The target is a quercetin dioxygenase-like protein of the cupin family, from Bradyrhizobium. Its binding site is a stretch of strands and connecting loops, where nonpolar side chains lie alongside a few polar and charged ones.

Target sequence: MLRITALIFFALTWSANAQTNRTELKRADLSGTNMEIVVSVVDVQPGNNLIRHTHHGEEAVYVLEGATLALPDGKEVPFPTGAATINIRDVPHGGFKVAGDKTLKMLTVHIVDKGKPMMEPAK

Starting minibinder, 67 residues: MFVVFDIKRKHLKRVKKVARGMGLPFSVIPVGKDALVFFSDISKEEVKEVDRILKEKGMPPNEIFPI

All structures and binding effects described here come from prediction, not measurement. Each trial makes one or more swaps in the incumbent, the best binder so far.

Trial 1 makes I67N at the binder's C terminus, where Ile67 rests against target Leu69, Phe79 and Phe96 and shares a backbone hydrogen bond with target Gly94. When introduced into this binder, I67N is predicted to impair binding severely. The variant cannot be placed reliably on the target, probably because asparagine's amide would have to give up water to enter a nonpolar pocket.

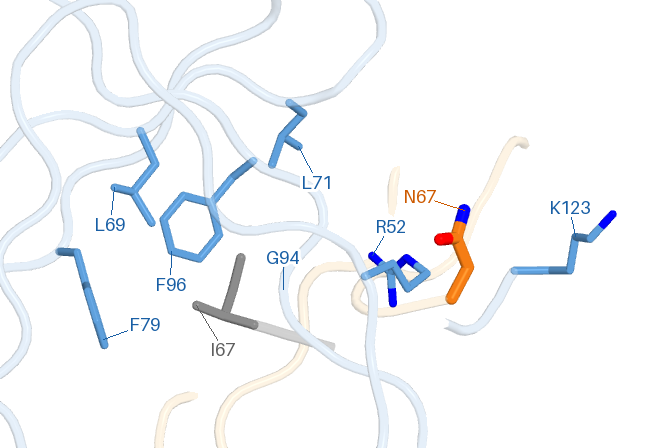
I67N overlaid on the incumbent's pose, with the old side chain gray, the new one orange, and target residues, including Leu69, Phe79 and Phe96, blue. The close-ups each come from a single predicted structure, whose polar contacts are dashed; the text goes by what most predictions agree on, which may be fewer bonds.

Trial 2 tests I29N/D34E. Binder Ile29 touches target Val77, while binder Asp34 forms a salt bridge with target Lys75. The variant is predicted to bind less tightly than the incumbent, and its position is uncertain. Since glutamate keeps the negative charge, the loss of a nonpolar partner for Val77 is the likelier cause, though the swaps are not separated.

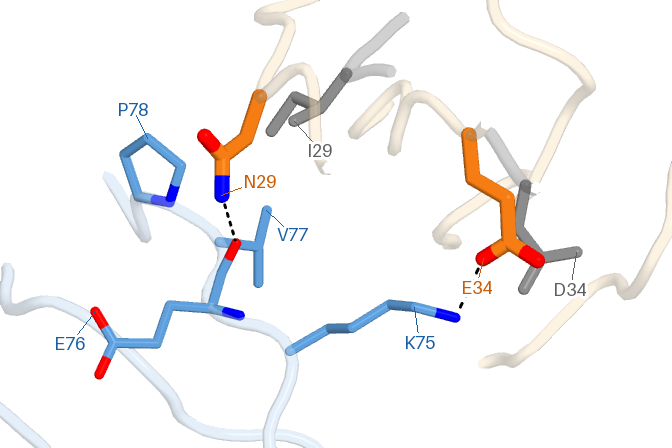
I29N/D34E beside target Lys75 and Val77.

Trial 3, M1V/V4E, alters the binder's first strand, where Met1 meets target Ile88 and Val4 meets target Val77. With M1V/V4E, the modelled complex seems far more loosely bound. No dependable arrangement emerges. A carboxylate beside nonpolar Val77 is plausibly costly, but shortening residue 1 may contribute.

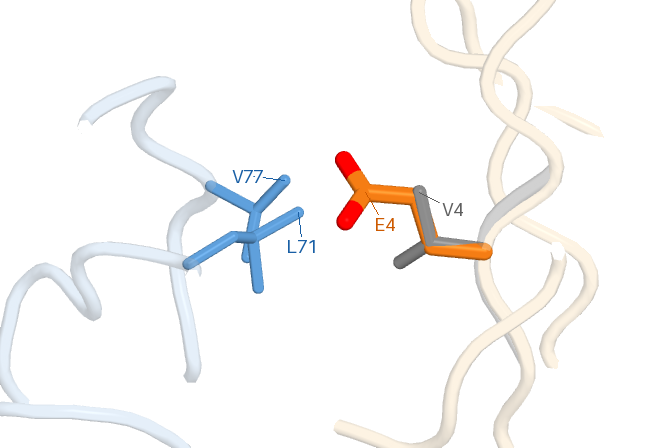
V4E overlaid on the incumbent's pose, near target Leu71 and Val77.

Trial 4 makes K44Y in the binder's second helix, where Lys44 lies against target Val91. The predicted consequence is greatly strengthened binding. Tyr44 touches the same valine, while binder Met1 loses contact with target Ile88. An uncharged ring probably covers this nonpolar spot better than a flexible, charged lysine. The K44Y variant becomes the incumbent.

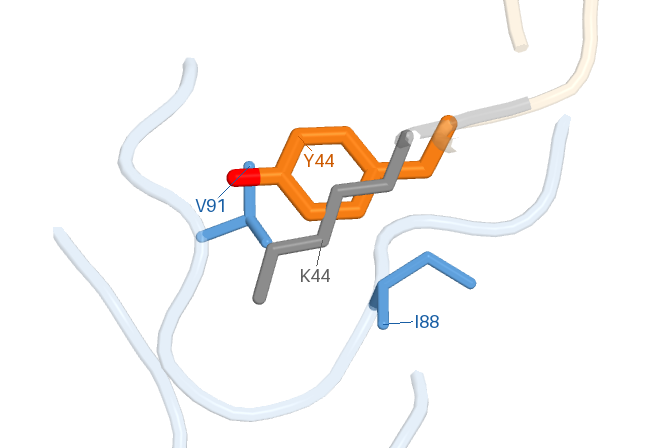
K44Y beside target Ile88 and Val91.

Trial 5, D34E/L36D, changes the binder's third strand, where Asp34 pairs with target Lys75 and Leu36 contacts target Leu71 and Lys75. For predicted binding, the pair is very harmful. The new contacts cannot be assigned with confidence. An extra acid near a lysine might look attractive, but any attraction seems outweighed by the loss of leucine's nonpolar surface.

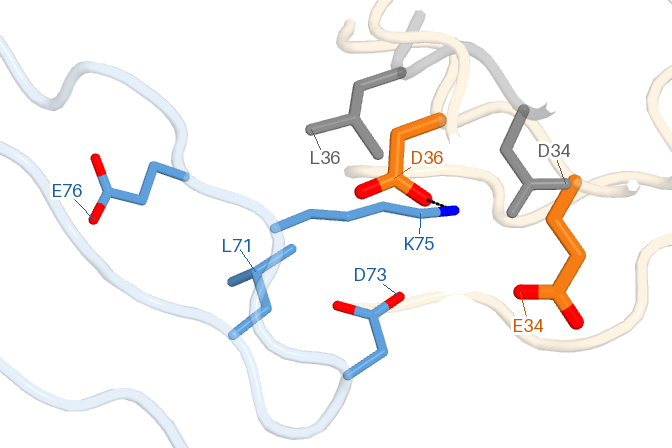
D34E/L36D near target Leu71, Asp73 and Lys75.

Trial 6 tests F2R/P66D. Binder Phe2 lies against target Phe79, Ala83 and Ala84, and binder Pro66 against target His93; their backbones hydrogen-bond to target Thr85 and Gly94, respectively. In this mutant, predicted binding is sharply diminished. The binder finds no convincing placement. Both swaps put charge where a nonpolar ring sat, and either could be responsible.

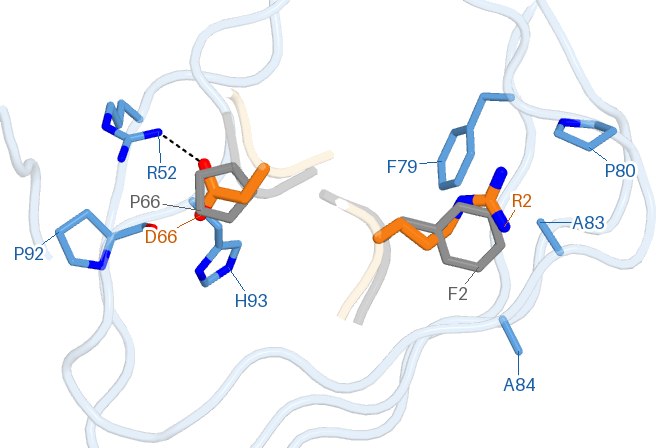
F2R/P66D with target Phe79, Ala83, Ala84 and His93.

Trial 7, Y44I, replaces the binder tyrosine that covers target Val91. The swap is predicted to have essentially no effect on binding. Ile44 keeps that contact, while binder Met1 and Ile29 pick up target Ile88 and Pro78, respectively. Position 44 therefore seems to need hydrophobic bulk, aromatic or not. The incumbent retains Tyr44.

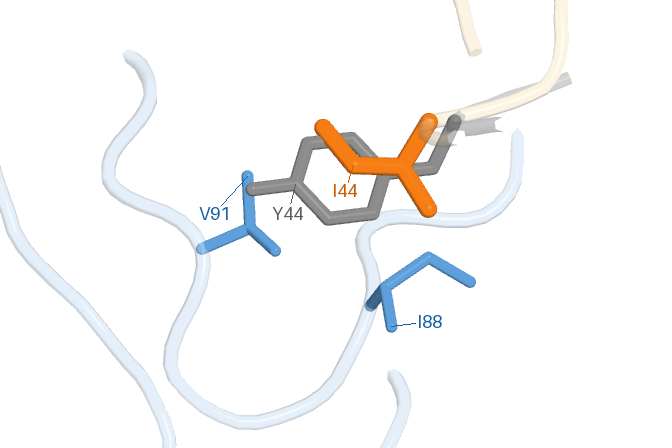
Y44I beside target Ile88 and Val91.

Trial 8 makes L36R, changing the binder leucine next to target Leu71 and Lys75. The variant is expected to bind much less tightly than the incumbent. It has no trustworthy bound structure. Arginine may repel Lys75, but the acidic swap in trial 5 also accompanies a large loss, so a need for nonpolar packing is the simplest common explanation.

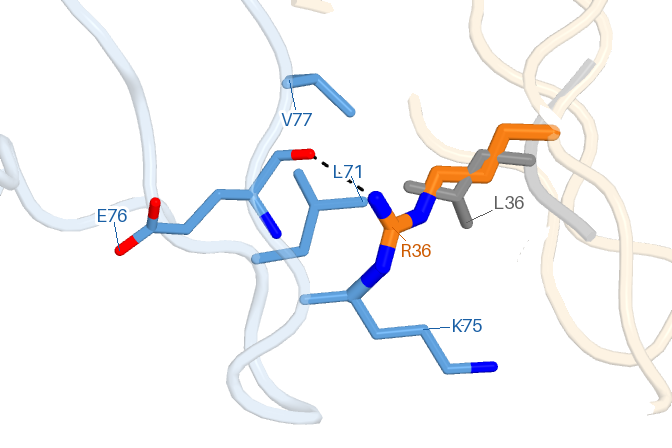
L36R near target Leu71, Lys75 and Val77.

Trial 9 tests F65N/I67V. Binder Phe65 covers target Leu71 and Pro72, and binder Ile67 occupies the pocket of target Leu69, Phe79 and Phe96. With these swaps, the modelled complex seems much more loosely bound. Asn65 trades both former partners for Phe96, while Val67 loses Leu69 and the backbone bond to target Gly94. Both swaps remove nonpolar surface, which probably loosens this end of the binder.

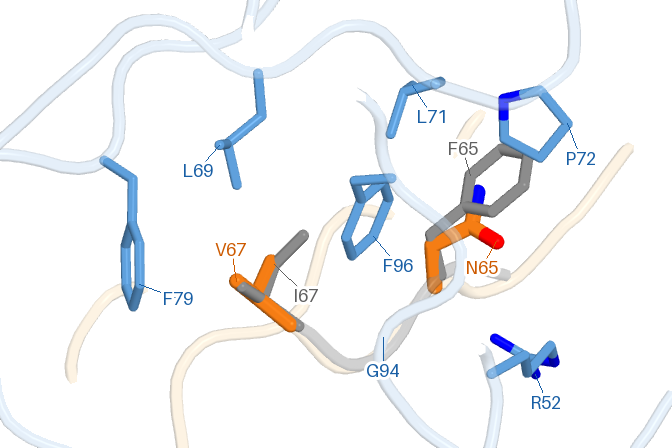
F65N/I67V among target Leu69, Leu71, Pro72, Phe79 and Phe96.

Trial 10, V4I/P66A, alters the binder residues touching target Val77 and His93. The computed consequence is preserved binding. Ile4 and Ala66 keep those partners, and Ala66 retains the backbone bond to target Gly94, although binder Ile67 loses its own. Modest nonpolar changes appear tolerable at these positions, but neither swap is carried forward.

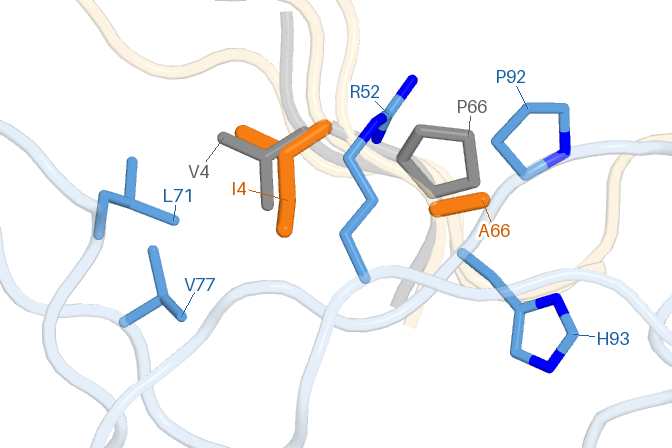
V4I/P66A with target Val77 and His93.

Trial 11 makes I67Y, again at the binder residue facing target Leu69, Phe79 and Phe96. For predicted binding, I67Y is inconsequential. Tyr67 keeps these contacts, reaches target Val77 and hydrogen-bonds to the backbone of target Pro78. The additions bring no clear gain, perhaps because burying the hydroxyl has its own cost. Ile67 stays.

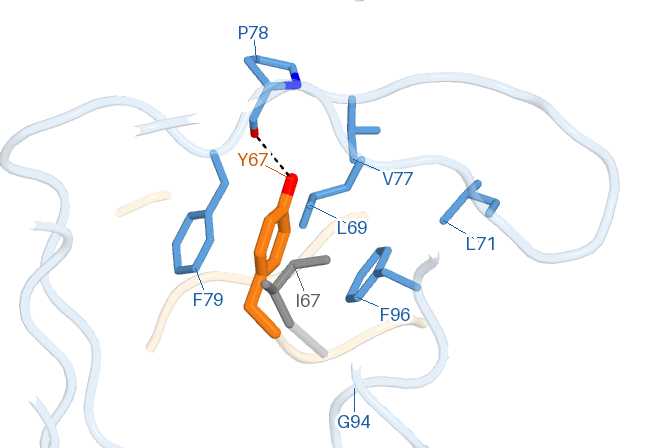
I67Y among target Leu69, Val77, Pro78, Phe79 and Phe96.

Trial 12 tests F2W/S40H. Binder Phe2 contacts target Phe79, Ala83 and Ala84, while Ser40, in a binder loop, only grazes Ala84. In this mutant, predicted binding is enhanced. Trp2 spreads over target Phe79, Pro80, Ala83 and Thr85 and adds a hydrogen bond to the backbone of Ala84, whereas His40 makes no lasting contact. The larger indole, with its NH donor, is the likelier contributor. Both swaps enter the incumbent.

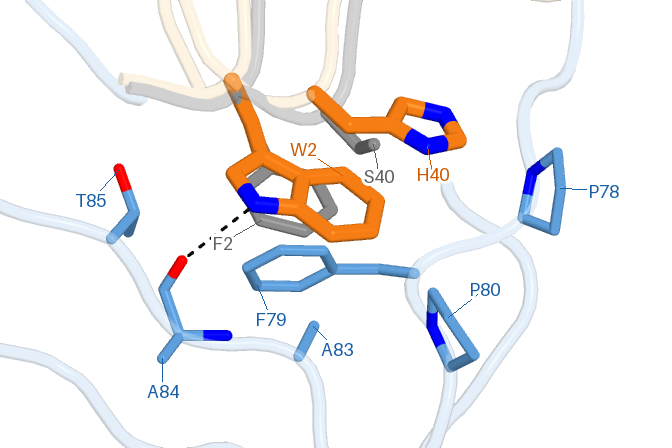
F2W/S40H near target Phe79, Pro80, Ala84 and Thr85.

Trial 13, W2F/H11Y, takes that tryptophan off the patch around target Phe79 and changes binder His11, a first-helix residue with no persistent target contact. Together, the swaps are predicted to impair binding greatly. Phe2 loses target Pro80 and the hydrogen bonds to target Ala84 and Thr85, although binder Met1 now bonds to Thr85. Tyr11 finds no stable partner, so the contacts point toward position 2 without excluding an indirect effect of H11Y.

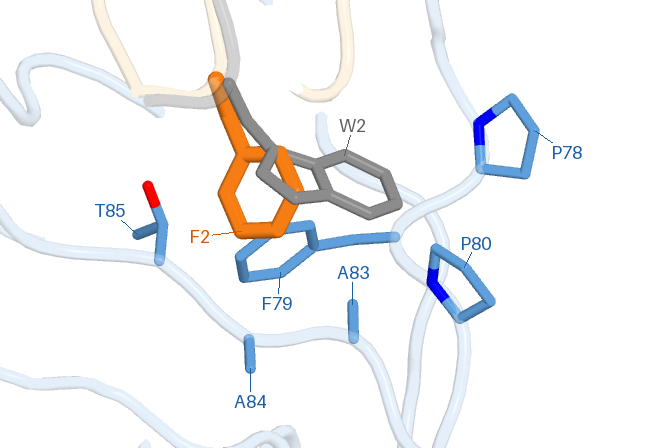
W2F beside target Phe79, Pro80, Ala84 and Thr85.

Trial 14, M1G/W2F, pairs the same tryptophan swap with removal of the binder's Met1 side chain, which only skims target Thr85, Ile86, Ile88 and Val91. The variant is predicted to bind less tightly than the incumbent. Gly1 makes a backbone bond to Thr85, while Phe2 reaches target Val61 but lacks the tryptophan's hydrogen bonds. Contacts also shift elsewhere, making the loss hard to apportion.

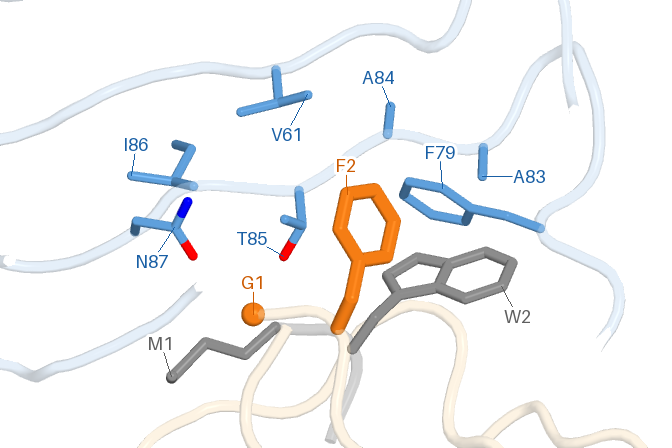
M1G/W2F near target Val61, Phe79, Thr85 and Ile86.

Trial 15 makes W2F alone, at the binder residue spanning target Phe79, Pro80, Ala83 and Thr85. With W2F, the modelled complex seems more loosely bound. Phe2 keeps the backbone bond to Thr85 but loses Pro80 and the hydrogen bond to target Ala84. This isolates a benefit of tryptophan, probably from its reach and its ring NH. Trp2 stays.

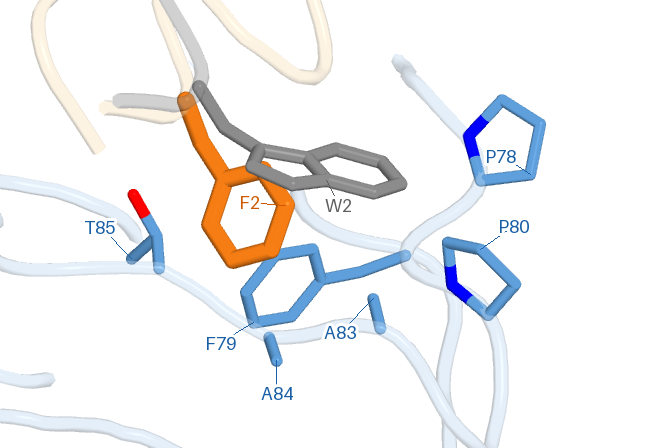
W2F with target Phe79, Pro80, Ala83 and Ala84.

Trial 16 tests F38I/H40P. Phe38, in the binder's third strand, touches target Val77 and Pro78, while binder His40 has no regular partner. The predicted consequence is strengthened binding. Ile38 keeps only Val77, Pro40 brushes target Ala84, and binder Trp2 loses its hydrogen bond to that alanine. However, binder Ile29 gains target Pro78, and binder Leu36 gains target Leu71. A smaller residue 38 may let its neighbors settle closer, or proline may stiffen the loop. Both swaps join the incumbent.

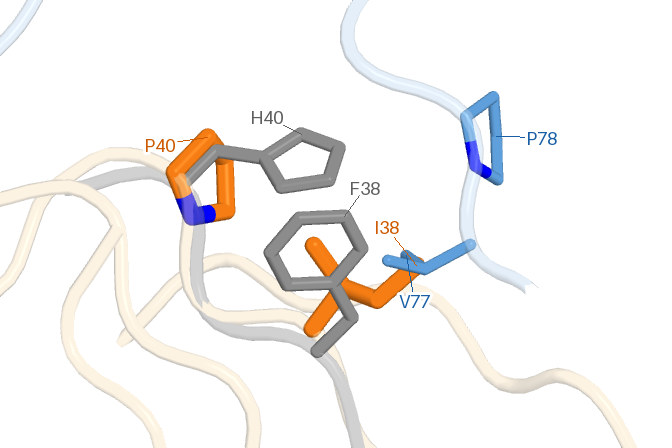
F38I/H40P near target Val77 and Pro78.

Trial 17, M1S/F65S, changes binder Met1, now against target Ile88, and binder Phe65, against target Leu71 and Pro72. For predicted binding, the pair is very harmful. Ser1 hydrogen-bonds to the backbone of target Ile86, but Ser65 scarcely reaches Leu71, and binder Leu36 loses it too. A new polar bond apparently cannot replace so much nonpolar contact, and neither swap is kept.

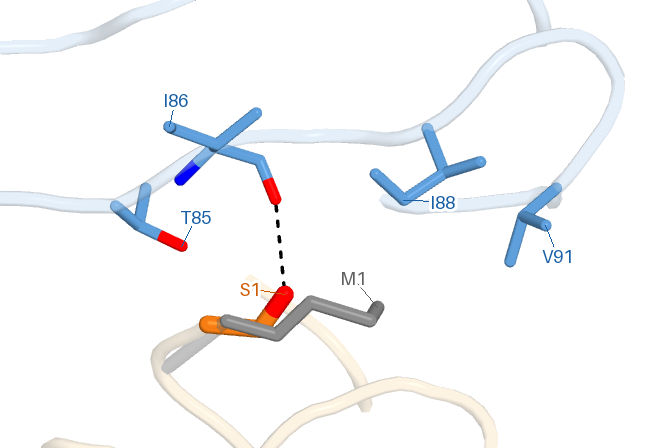
M1S beside target Thr85, Ile86 and Ile88.

The best design overall is the incumbent from trial 16. It differs from the start by F2W/F38I/S40P/K44Y and is predicted to bind far more tightly, with a confidently modelled interface.

Final sequence: MWVVFDIKRKHLKRVKKVARGMGLPFSVIPVGKDALVIFPDISYEEVKEVDRILKEKGMPPNEIFPI

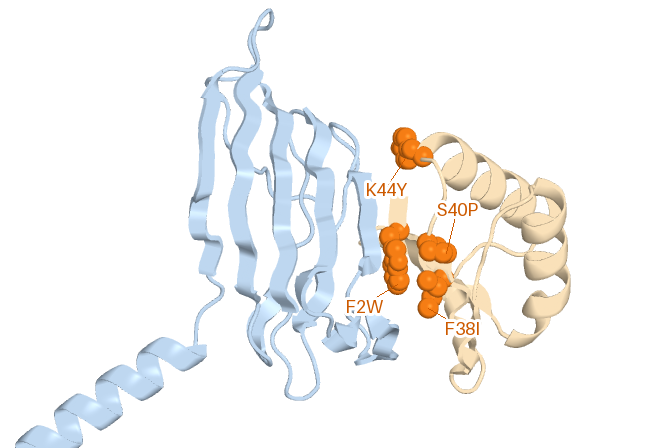
The final complex, with the target pale blue, the binder pale orange and side chains that differ from the start as orange spheres.

Against this target, the predictions favor broad nonpolar contact, secured by backbone hydrogen bonds to target Thr85 and Gly94. Binder position 2 prefers tryptophan over target Phe79 and Pro80, and position 44 prefers a hydrophobic residue, tyrosine or isoleucine, over target Val91. Binder position 67 likewise takes isoleucine or tyrosine in the pocket of target Leu69, Phe79 and Phe96. Binder Val4, Ile29, Leu36, Ile38 and Phe65 cover the surface around target Leu71 and Val77, with Ile38 favored jointly with Pro40. Binder Asp6 and Asp34 form salt bridges with target Lys75, though their value is not tested separately.

Conservative nonpolar swaps at binder positions 4 and 66 appear acceptable. The predictions disfavor charged or small polar side chains in place of the nonpolar contacts, most clearly at positions 36, 44 and 67 and, on the evidence of paired swaps, at 2, 4, 29, 65 and 66.